Scientist: The target is Peptidase M15A C-terminal domain-containing protein.

Target sequence: MQLTENFNKSEFECKDGSVMPYSVLQNVKELAKNLQVLRDYLGVPITLTNGYRSPHYNDVVLPSRGYKTSKNSQHKKGKAGDIKAQGKSPLQVKSAIEHLIATGKMKQGGVGIYKTFIHYDIRGYRARWDYR

Starting minibinder: EYKDFAELFKEYLASGLSKDEAVDKLMEEGKKFPEAMYDDLDELAKKTGSKLPESFIDGTFKKDDLAEMFKNW

Here is the predicted structure of the unmutated complex.
């Protein structure tokens, strides 16, 4: 299911193969529109390393592999994506997102910077963290 | 593993801490795990019909604002 010009629903699906609930799909459609704005701005492909996380994947699978996840993660709502942009550093991606939010072109949300990727979500209020 | 911040607050009170001491401990935990803090406090705000405090949105993280979220606990 093509969501935007450059983003397909398959790119947001939980890695455990769980079916995306209808409410999650509506959030993923909104997230994809925002990521399309970012993609158009950066002019390079954007890859999701994580999208929707089922409750089981977020609360059981990832912690059992040593990852620290929040129980109320925006990924469980289909509101978050962990992204990389081809040829851009996480800091360059963060700067683009901040600019697009400040100019009203992307929805305000969470922006977390990691060593190799950026977390972006559409929670509707500003949240920032640095896990580099 | 991150713990839910509302559950942590209840645990701190149950262990004999004052509300003020429990808020101090939550502030330390939130600085260590800010992503979980935002997610958990957003969920708490939704359950209680309130909003995340402005100081958490702007990143100044004022203790009094966190205390206000738990004033009736």

All structures and effects here come from structure prediction, with no binding measurements behind them.

The first trial makes p.Glu1Arg and p.Leu52Phe in the binder. What happens?

Colleague: The pair is expected to enhance affinity, and both mutations carry forward. In the binder's loops, Glu1 rests against target Pro63, whereas Arg1 finds no steady partner, and Phe52 keeps the leucine's contact with target Tyr125. An aromatic ring may suit that tyrosine better, though neither mutation is tested alone. Elsewhere, binder Tyr2 gains a hydrogen bond to target Ser70 and binder Glu29 a salt bridge to target Lys68, while binder Asp4 and Asp39 lose hydrogen bonds.

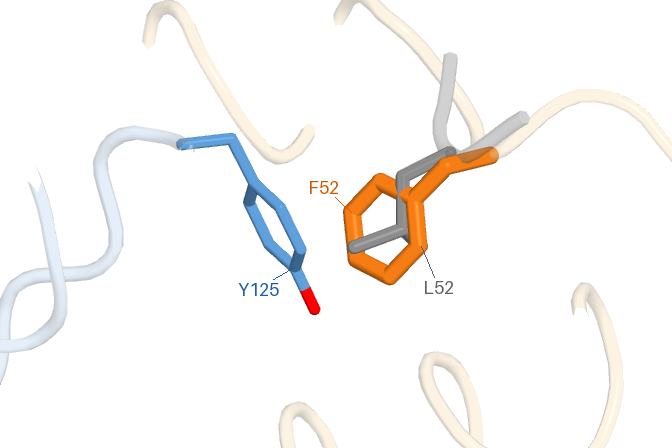
The p.Leu52Phe site beside target Tyr125, with the old side chain gray, the new one orange and the target blue. Here and below, any dashes link polar atoms that lie close in one sampled model; the discussion ignores those that don't recur across predictions.

Scientist: Building on that design, what about p.Tyr2Arg with p.Glu7Ala?

Colleague: They are expected to reduce affinity sharply and are dropped. Binder Tyr2 lies along target Lys68 through Ser70 and Lys71, but Arg2 only grazes Lys71. In the binder's first helix, Ala7 loses the glutamate's salt bridge to that lysine. Adding positive charge while removing negative charge probably suits this lysine-bearing target loop poorly.

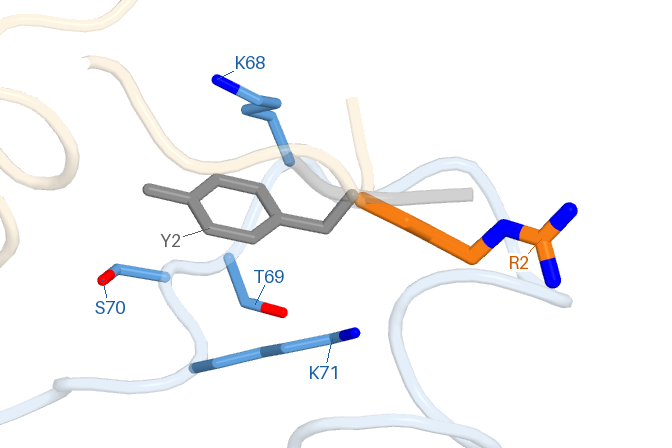
The p.Tyr2Arg site with target Lys68, Thr69, Ser70 and Lys71.

Scientist: How do p.Tyr38Asn and p.Asp39Ser fare in the binder's third helix?

Colleague: A large reduction in affinity is expected, so neither stays. Binder Tyr38 sits against target Ala127 and Trp129, and binder Asp39 forms a salt bridge with target Arg123. The variant cannot be placed reliably, perhaps because the smaller, neutral replacements supply neither the ring nor the charge.

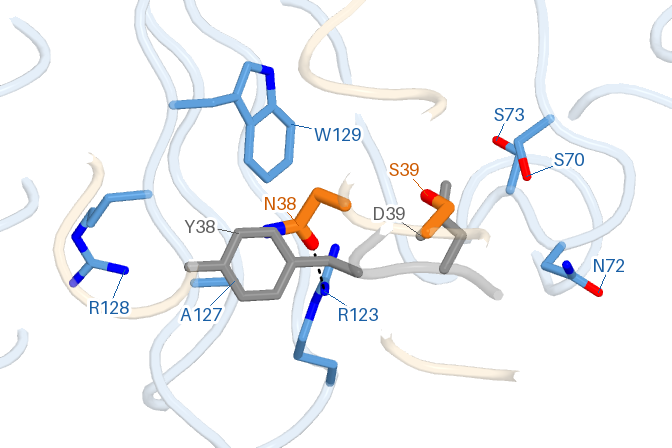
The p.Tyr38Asn and p.Asp39Ser sites, with target residues including Asn72, Arg123, Ala127 and Trp129.

Scientist: And p.Glu7Lys, p.Lys32Arg and p.Lys46Leu?

Colleague: This set is expected to reduce affinity greatly and is discarded. Leu46 removes a binder charge close to target Lys77 and Lys79, and binder Arg32, like the lysine before it, only brushes target Tyr131. However, binder Lys7 loses the salt bridge to target Lys71, and binder Tyr2 shifts away from target Lys68 through Ser70. These losses may outweigh any relief from repulsion.

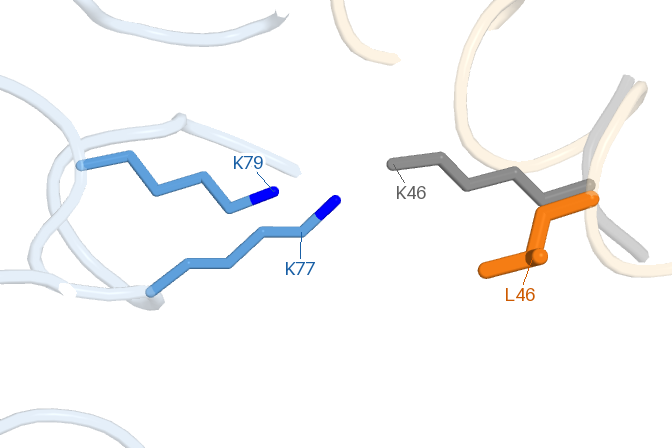
The p.Lys46Leu site with target Lys77 and Lys79.

Scientist: What comes of p.Asp42Val with p.Glu43Asp?

Colleague: Affinity is expected to fall steeply, and the pair is left behind. Both original acids, on the binder's third helix, form salt bridges with target Lys77, and Asp42 also hydrogen-bonds to target Gln74 and Tyr125. A valine side chain cannot make those bonds, and aspartate has less reach than glutamate. Either could matter, but the variant's placement is uncertain.

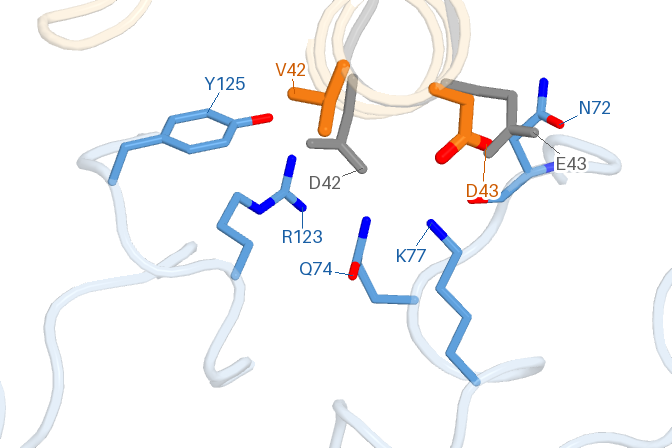
The p.Asp42Val and p.Glu43Asp variant overlaid on the earlier pose, near target Asn72, Gln74, Lys77 and Tyr125.

Scientist: Suppose the mutations are p.Glu7Asn, p.Glu29Arg and p.Glu35Gln.

Colleague: They are expected to reduce affinity substantially, so the best design so far stands. Binder Glu7 and Glu29 pair with target Lys71 and Lys68, respectively, while binder Glu35 hydrogen-bonds to target Tyr114. No dependable bound arrangement emerges afterward. Neutralizing or reversing these charges plausibly weakens attraction to the target.

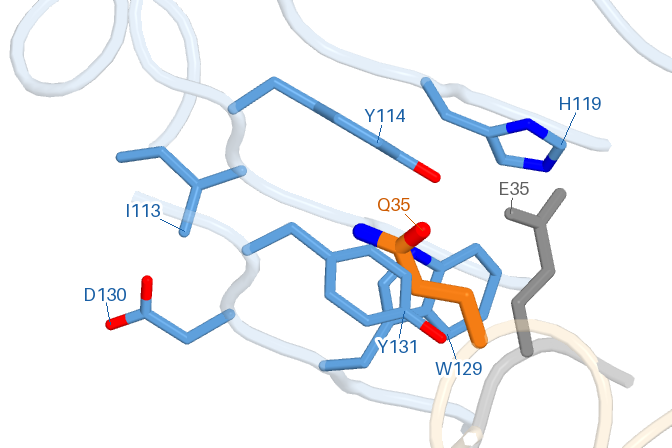
The p.Glu35Gln site overlaid on the earlier pose, near target Tyr114, His119, Trp129 and Tyr131.

Scientist: What do p.Pro34Val and p.Glu35Leu do?

Colleague: Expected affinity drops a long way, and neither is kept. Pro34 and Glu35, early in the binder's third helix, nestle against target Trp129 and Tyr131. The replacements are hydrophobic, but valine lacks proline's backbone constraint and leucine cannot reproduce the hydrogen bond to target Tyr114. That explanation is tentative, since the new contacts are unresolved.

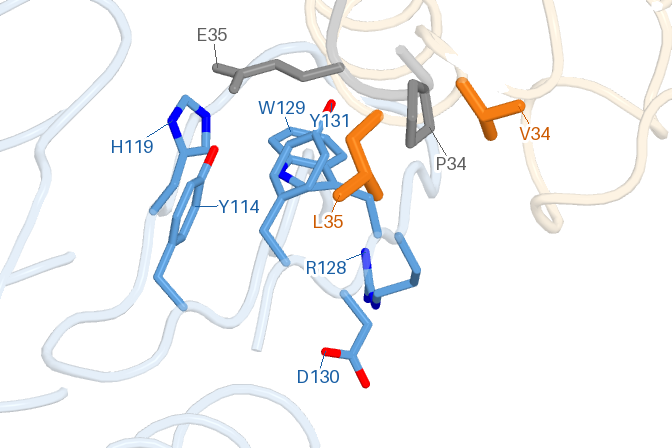
The p.Pro34Val and p.Glu35Leu variant laid onto the earlier pose, beside target Tyr114, Trp129 and Tyr131.

Scientist: How about p.Ala36Gln, p.Asp39Ser and p.Phe56Asp?

Colleague: Together they are expected to reduce affinity severely and are set aside. Binder Ala36 and Phe56 have only glancing contact with target Ser70 and Arg126, respectively, whereas binder Asp39 has the salt bridge to target Arg123. Losing that bridge is again a suspect, though the other mutations might disturb the binder's own fold. The prediction gives no trustworthy position for this variant.

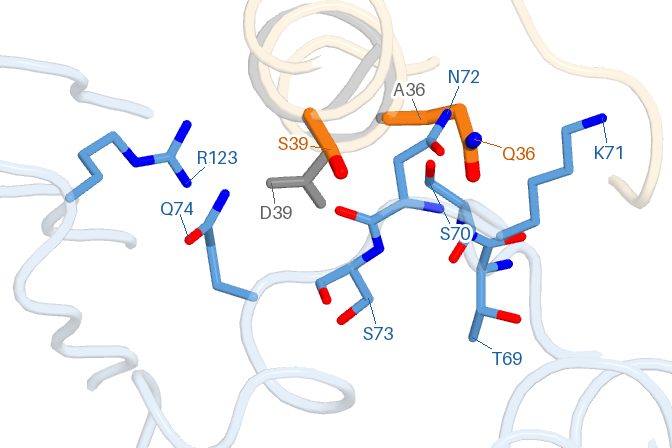
The p.Asp39Ser and p.Ala36Gln sites overlaid on the earlier pose, near target Ser70, Asn72, Ser73 and Arg123.

Scientist: In the binder's second helix, what follows from p.Glu29Asp and p.Lys32Tyr?

Colleague: Much lower affinity is expected, so both are dropped. The shorter Asp29 might struggle to reach target Lys68, and Tyr32 puts a bulky ring where the lysine only skims target Tyr131. With no reliable model of the new complex, the contacts do not fully explain so large an effect.

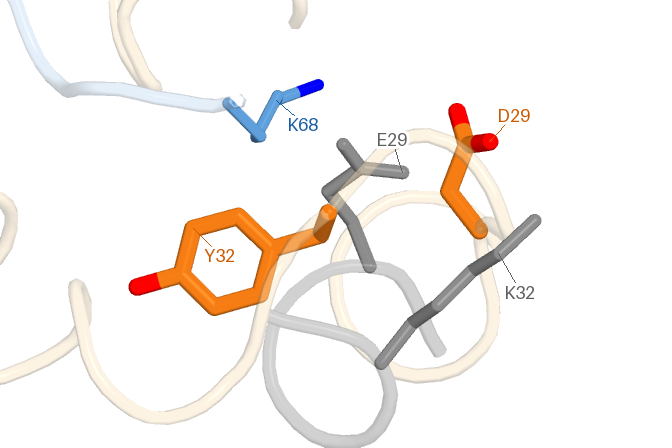
The p.Glu29Asp and p.Lys32Tyr variant laid onto the earlier pose, with target Lys68.

Scientist: What is the result of p.Asp4Glu with p.Tyr38Leu?

Colleague: This trial is expected to reduce affinity greatly and is not carried forward. Binder Glu4 gains a hydrogen bond to target Asn72, which the aspartate hardly reaches. Binder Leu38, however, keeps contact with target Trp129 while losing Ala127, and binder Tyr2 and Asp39 lose interactions with target Ser70. Leucine may cover the target's strand less well than a broad aromatic ring.

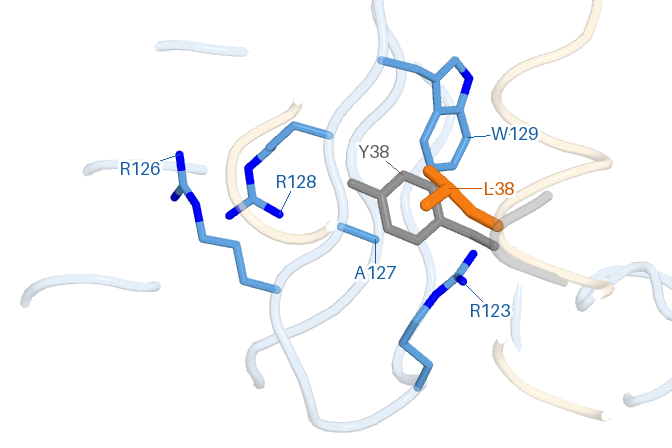
The p.Tyr38Leu site, with target residues including Ala127, Arg128 and Trp129.

Scientist: And p.Ala36Phe together with p.Asp40Trp?

Colleague: A major loss of affinity is expected, and neither survives. Binder Ala36 sits just within reach of target Ser70, and binder Asp40 hydrogen-bonds to target Ser70 and Asn72. Large rings on this face of the third helix could crowd the target's polar loop and break those bonds, although how the variant would sit is unclear.

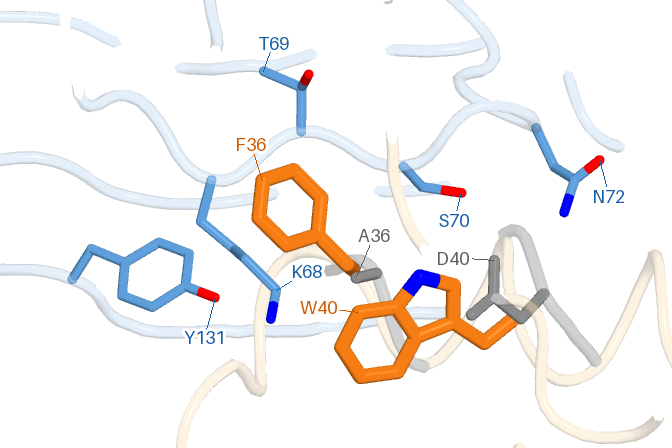
The p.Ala36Phe and p.Asp40Trp variant overlaid on the earlier pose, near target Lys68, Ser70, Asn72 and Tyr131.

Scientist: What if p.Tyr38Leu is paired with p.Asp42Phe?

Colleague: That is expected to reduce affinity sharply, leaving the best design so far unchanged. Binder Leu38 again loses target Ala127. Binder Phe42 still lies against target Tyr125 but gives up the aspartate's hydrogen bonds and its salt bridge to target Lys77. New contacts, including a salt bridge from binder Asp58 to target Arg126, apparently fail to compensate.

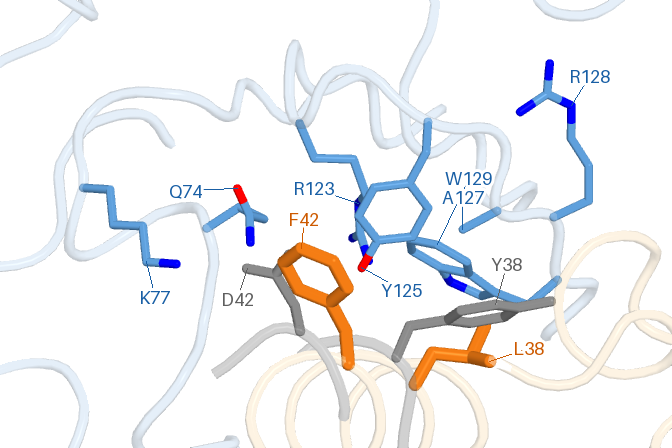
The p.Tyr38Leu and p.Asp42Phe sites, near target Gln74, Lys77, Tyr125, Ala127 and Trp129.

Scientist: Where do p.Asp39Tyr and p.Ile57Leu lead?

Colleague: To far lower expected affinity, so they are discarded. Binder Asp39 fits against target Ser70, Asn72 and Ser73 while pairing with Arg123, and tyrosine may be too large there as well as uncharged. Ile57, in the binder's fourth helix, touches target Tyr125, so reshaping it could also contribute. The variant's own contacts cannot be assigned with confidence.

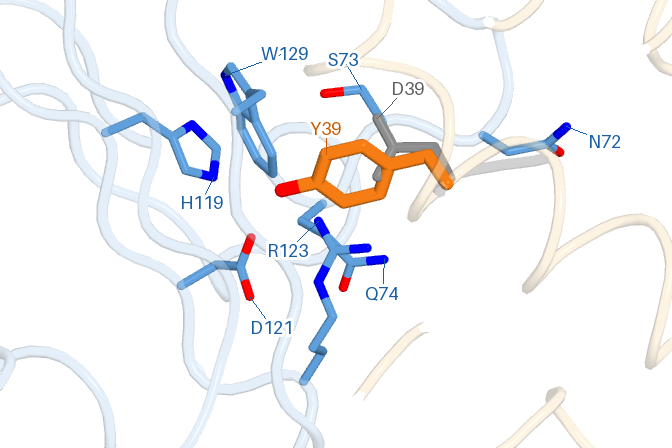
The p.Asp39Tyr site laid onto the earlier pose, near target Asn72, Ser73, Gln74 and Arg123.

Scientist: How does the binder respond to p.Glu7Ile and p.Glu35Asn?

Colleague: They are expected to reduce affinity heavily and are not retained. Binder Ile7 cannot form the salt bridge to target Lys71, and binder Asn35 may be too short to reach target Tyr114. Both ideas rest on the earlier contacts, because the prediction does not settle on a binding position.

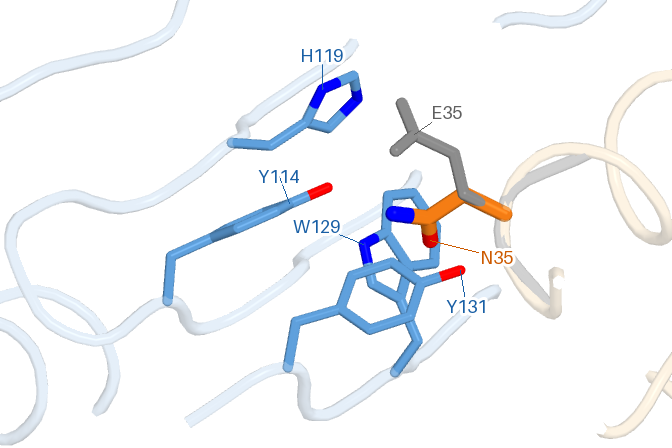
The p.Glu35Asn site overlaid on the earlier pose, with target Tyr114, His119, Trp129 and Tyr131.

Scientist: What about p.Tyr2Lys and p.Asp4Ser?

Colleague: Affinity is expected to be much reduced, so neither is adopted. Binder Lys2 only brushes target Thr69 and Lys71, and binder Ser4 remains as marginal at target Asn72 as the aspartate. Binder Glu29 also loses its salt bridge to target Lys68. As with arginine, a flexible positive side chain at position 2 seems a poor substitute for the ring.

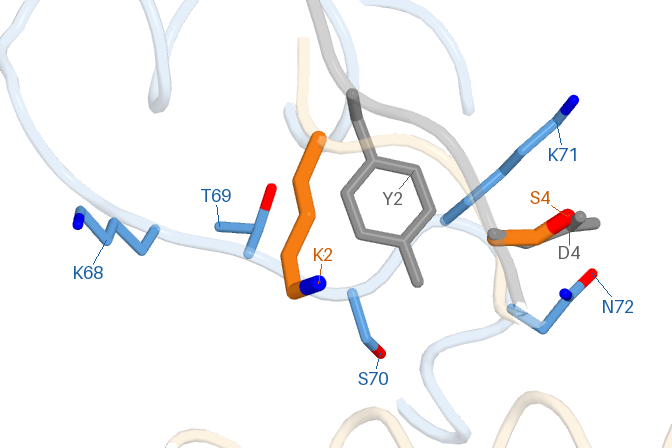
The p.Tyr2Lys and p.Asp4Ser sites beside target Lys68 through Asn72.

Scientist: And p.Phe33Ile, p.Glu35Trp and p.Tyr38Trp?

Colleague: The combination is expected to reduce affinity greatly and is dropped. Phe33, in a binder loop, leans on target Lys68, while binder Glu35 and Tyr38 both meet target Trp129. Isoleucine removes the flat face beside the lysine, and the tryptophans may overfill the space along the target's strand. Without a credible bound structure, the cause stays open.

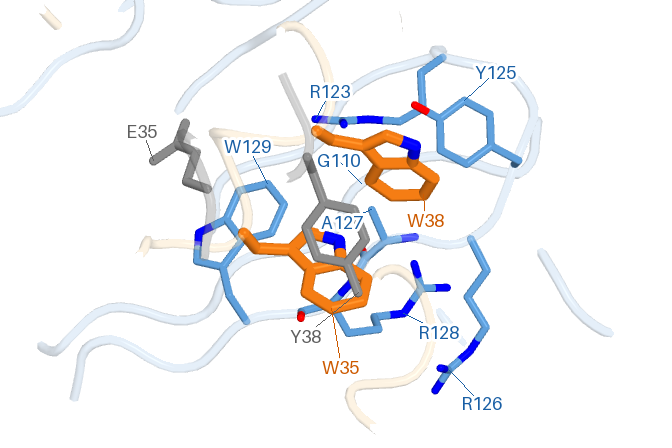
The p.Glu35Trp and p.Tyr38Trp sites laid onto the earlier pose, near target Arg123, Tyr125, Ala127 and Trp129.

Scientist: What happens with p.Tyr2Phe, p.Phe33Trp and p.Glu43Phe?

Colleague: These are expected to enhance affinity, and all are kept. Lacking the hydroxyl, binder Phe2 loses the hydrogen bond to target Ser70 and settles against target Pro63, Tyr67 and Lys68, which may offer a better surface for a nonpolar ring. Binder Trp33 keeps the contact with target Lys68, using a broader ring. Binder Phe43 stays against target Asn72 but gives up the salt bridge to target Lys77, which binder Asp42 still engages. Binder Asp4 also regains its hydrogen bond to target Asn72. No single mutation can be given the credit.

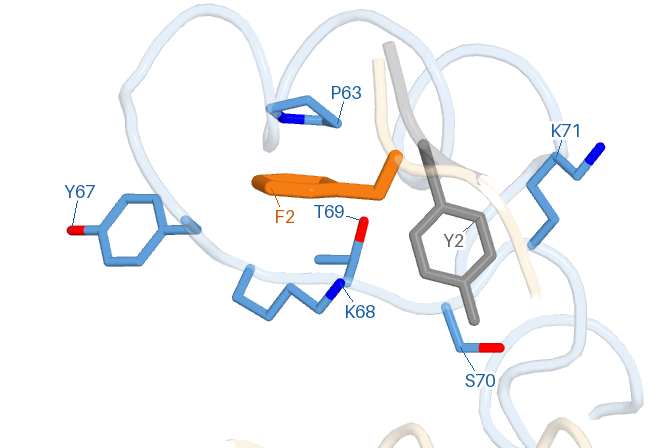
The p.Tyr2Phe site, with target residues including Pro63, Tyr67, Lys68 and Ser70.

Scientist: Which design is best overall?

Colleague: The one carrying p.Glu1Arg, p.Tyr2Phe, p.Phe33Trp, p.Glu43Phe and p.Leu52Phe. Together these are expected to enhance affinity greatly over the start, and the interface is predicted with confidence.

Final sequence: RFKDFAELFKEYLASGLSKDEAVDKLMEEGKKWPEAMYDDLDFLAKKTGSKFPESFIDGTFKKDDLAEMFKNW

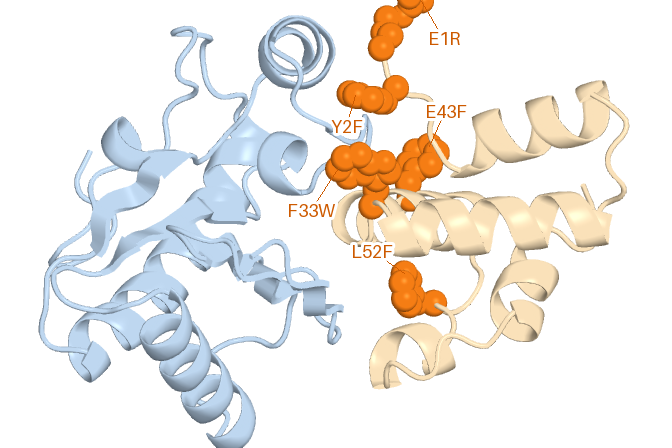
The final complex, with the target pale blue, the binder pale orange and side chains that differ from the start as orange spheres.

Scientist: So what does this target want from a binder?

Colleague: The predictions favor well-placed acids alongside aromatic rings, though each preference is inferred from mutations made in groups. The binder's third helix carries much of the interface. Its Glu35 reaches target Tyr114, Asp39 pairs with target Arg123, Asp40 bonds to target Ser70 and Asn72, and Asp42 engages target Gln74, Lys77 and Tyr125. Outside that helix, binder Glu7 and Glu29 complement target Lys71 and Lys68.

For packing, the favored binder has Phe2 and Trp33 around target Lys68, Pro34 and Tyr38 against target Trp129, Phe43 beside target Asn72, and Phe52 and Ile57 at target Tyr125.

The predictions argue against positive charge at binder positions 2, 7 and 29, smaller side chains at 38, and bulky rings in place of the acids at 35, 39, 40 and 42. Position 43 is where trading an acid for a ring appears acceptable, perhaps because neighboring Asp42 keeps the target's lysine paired.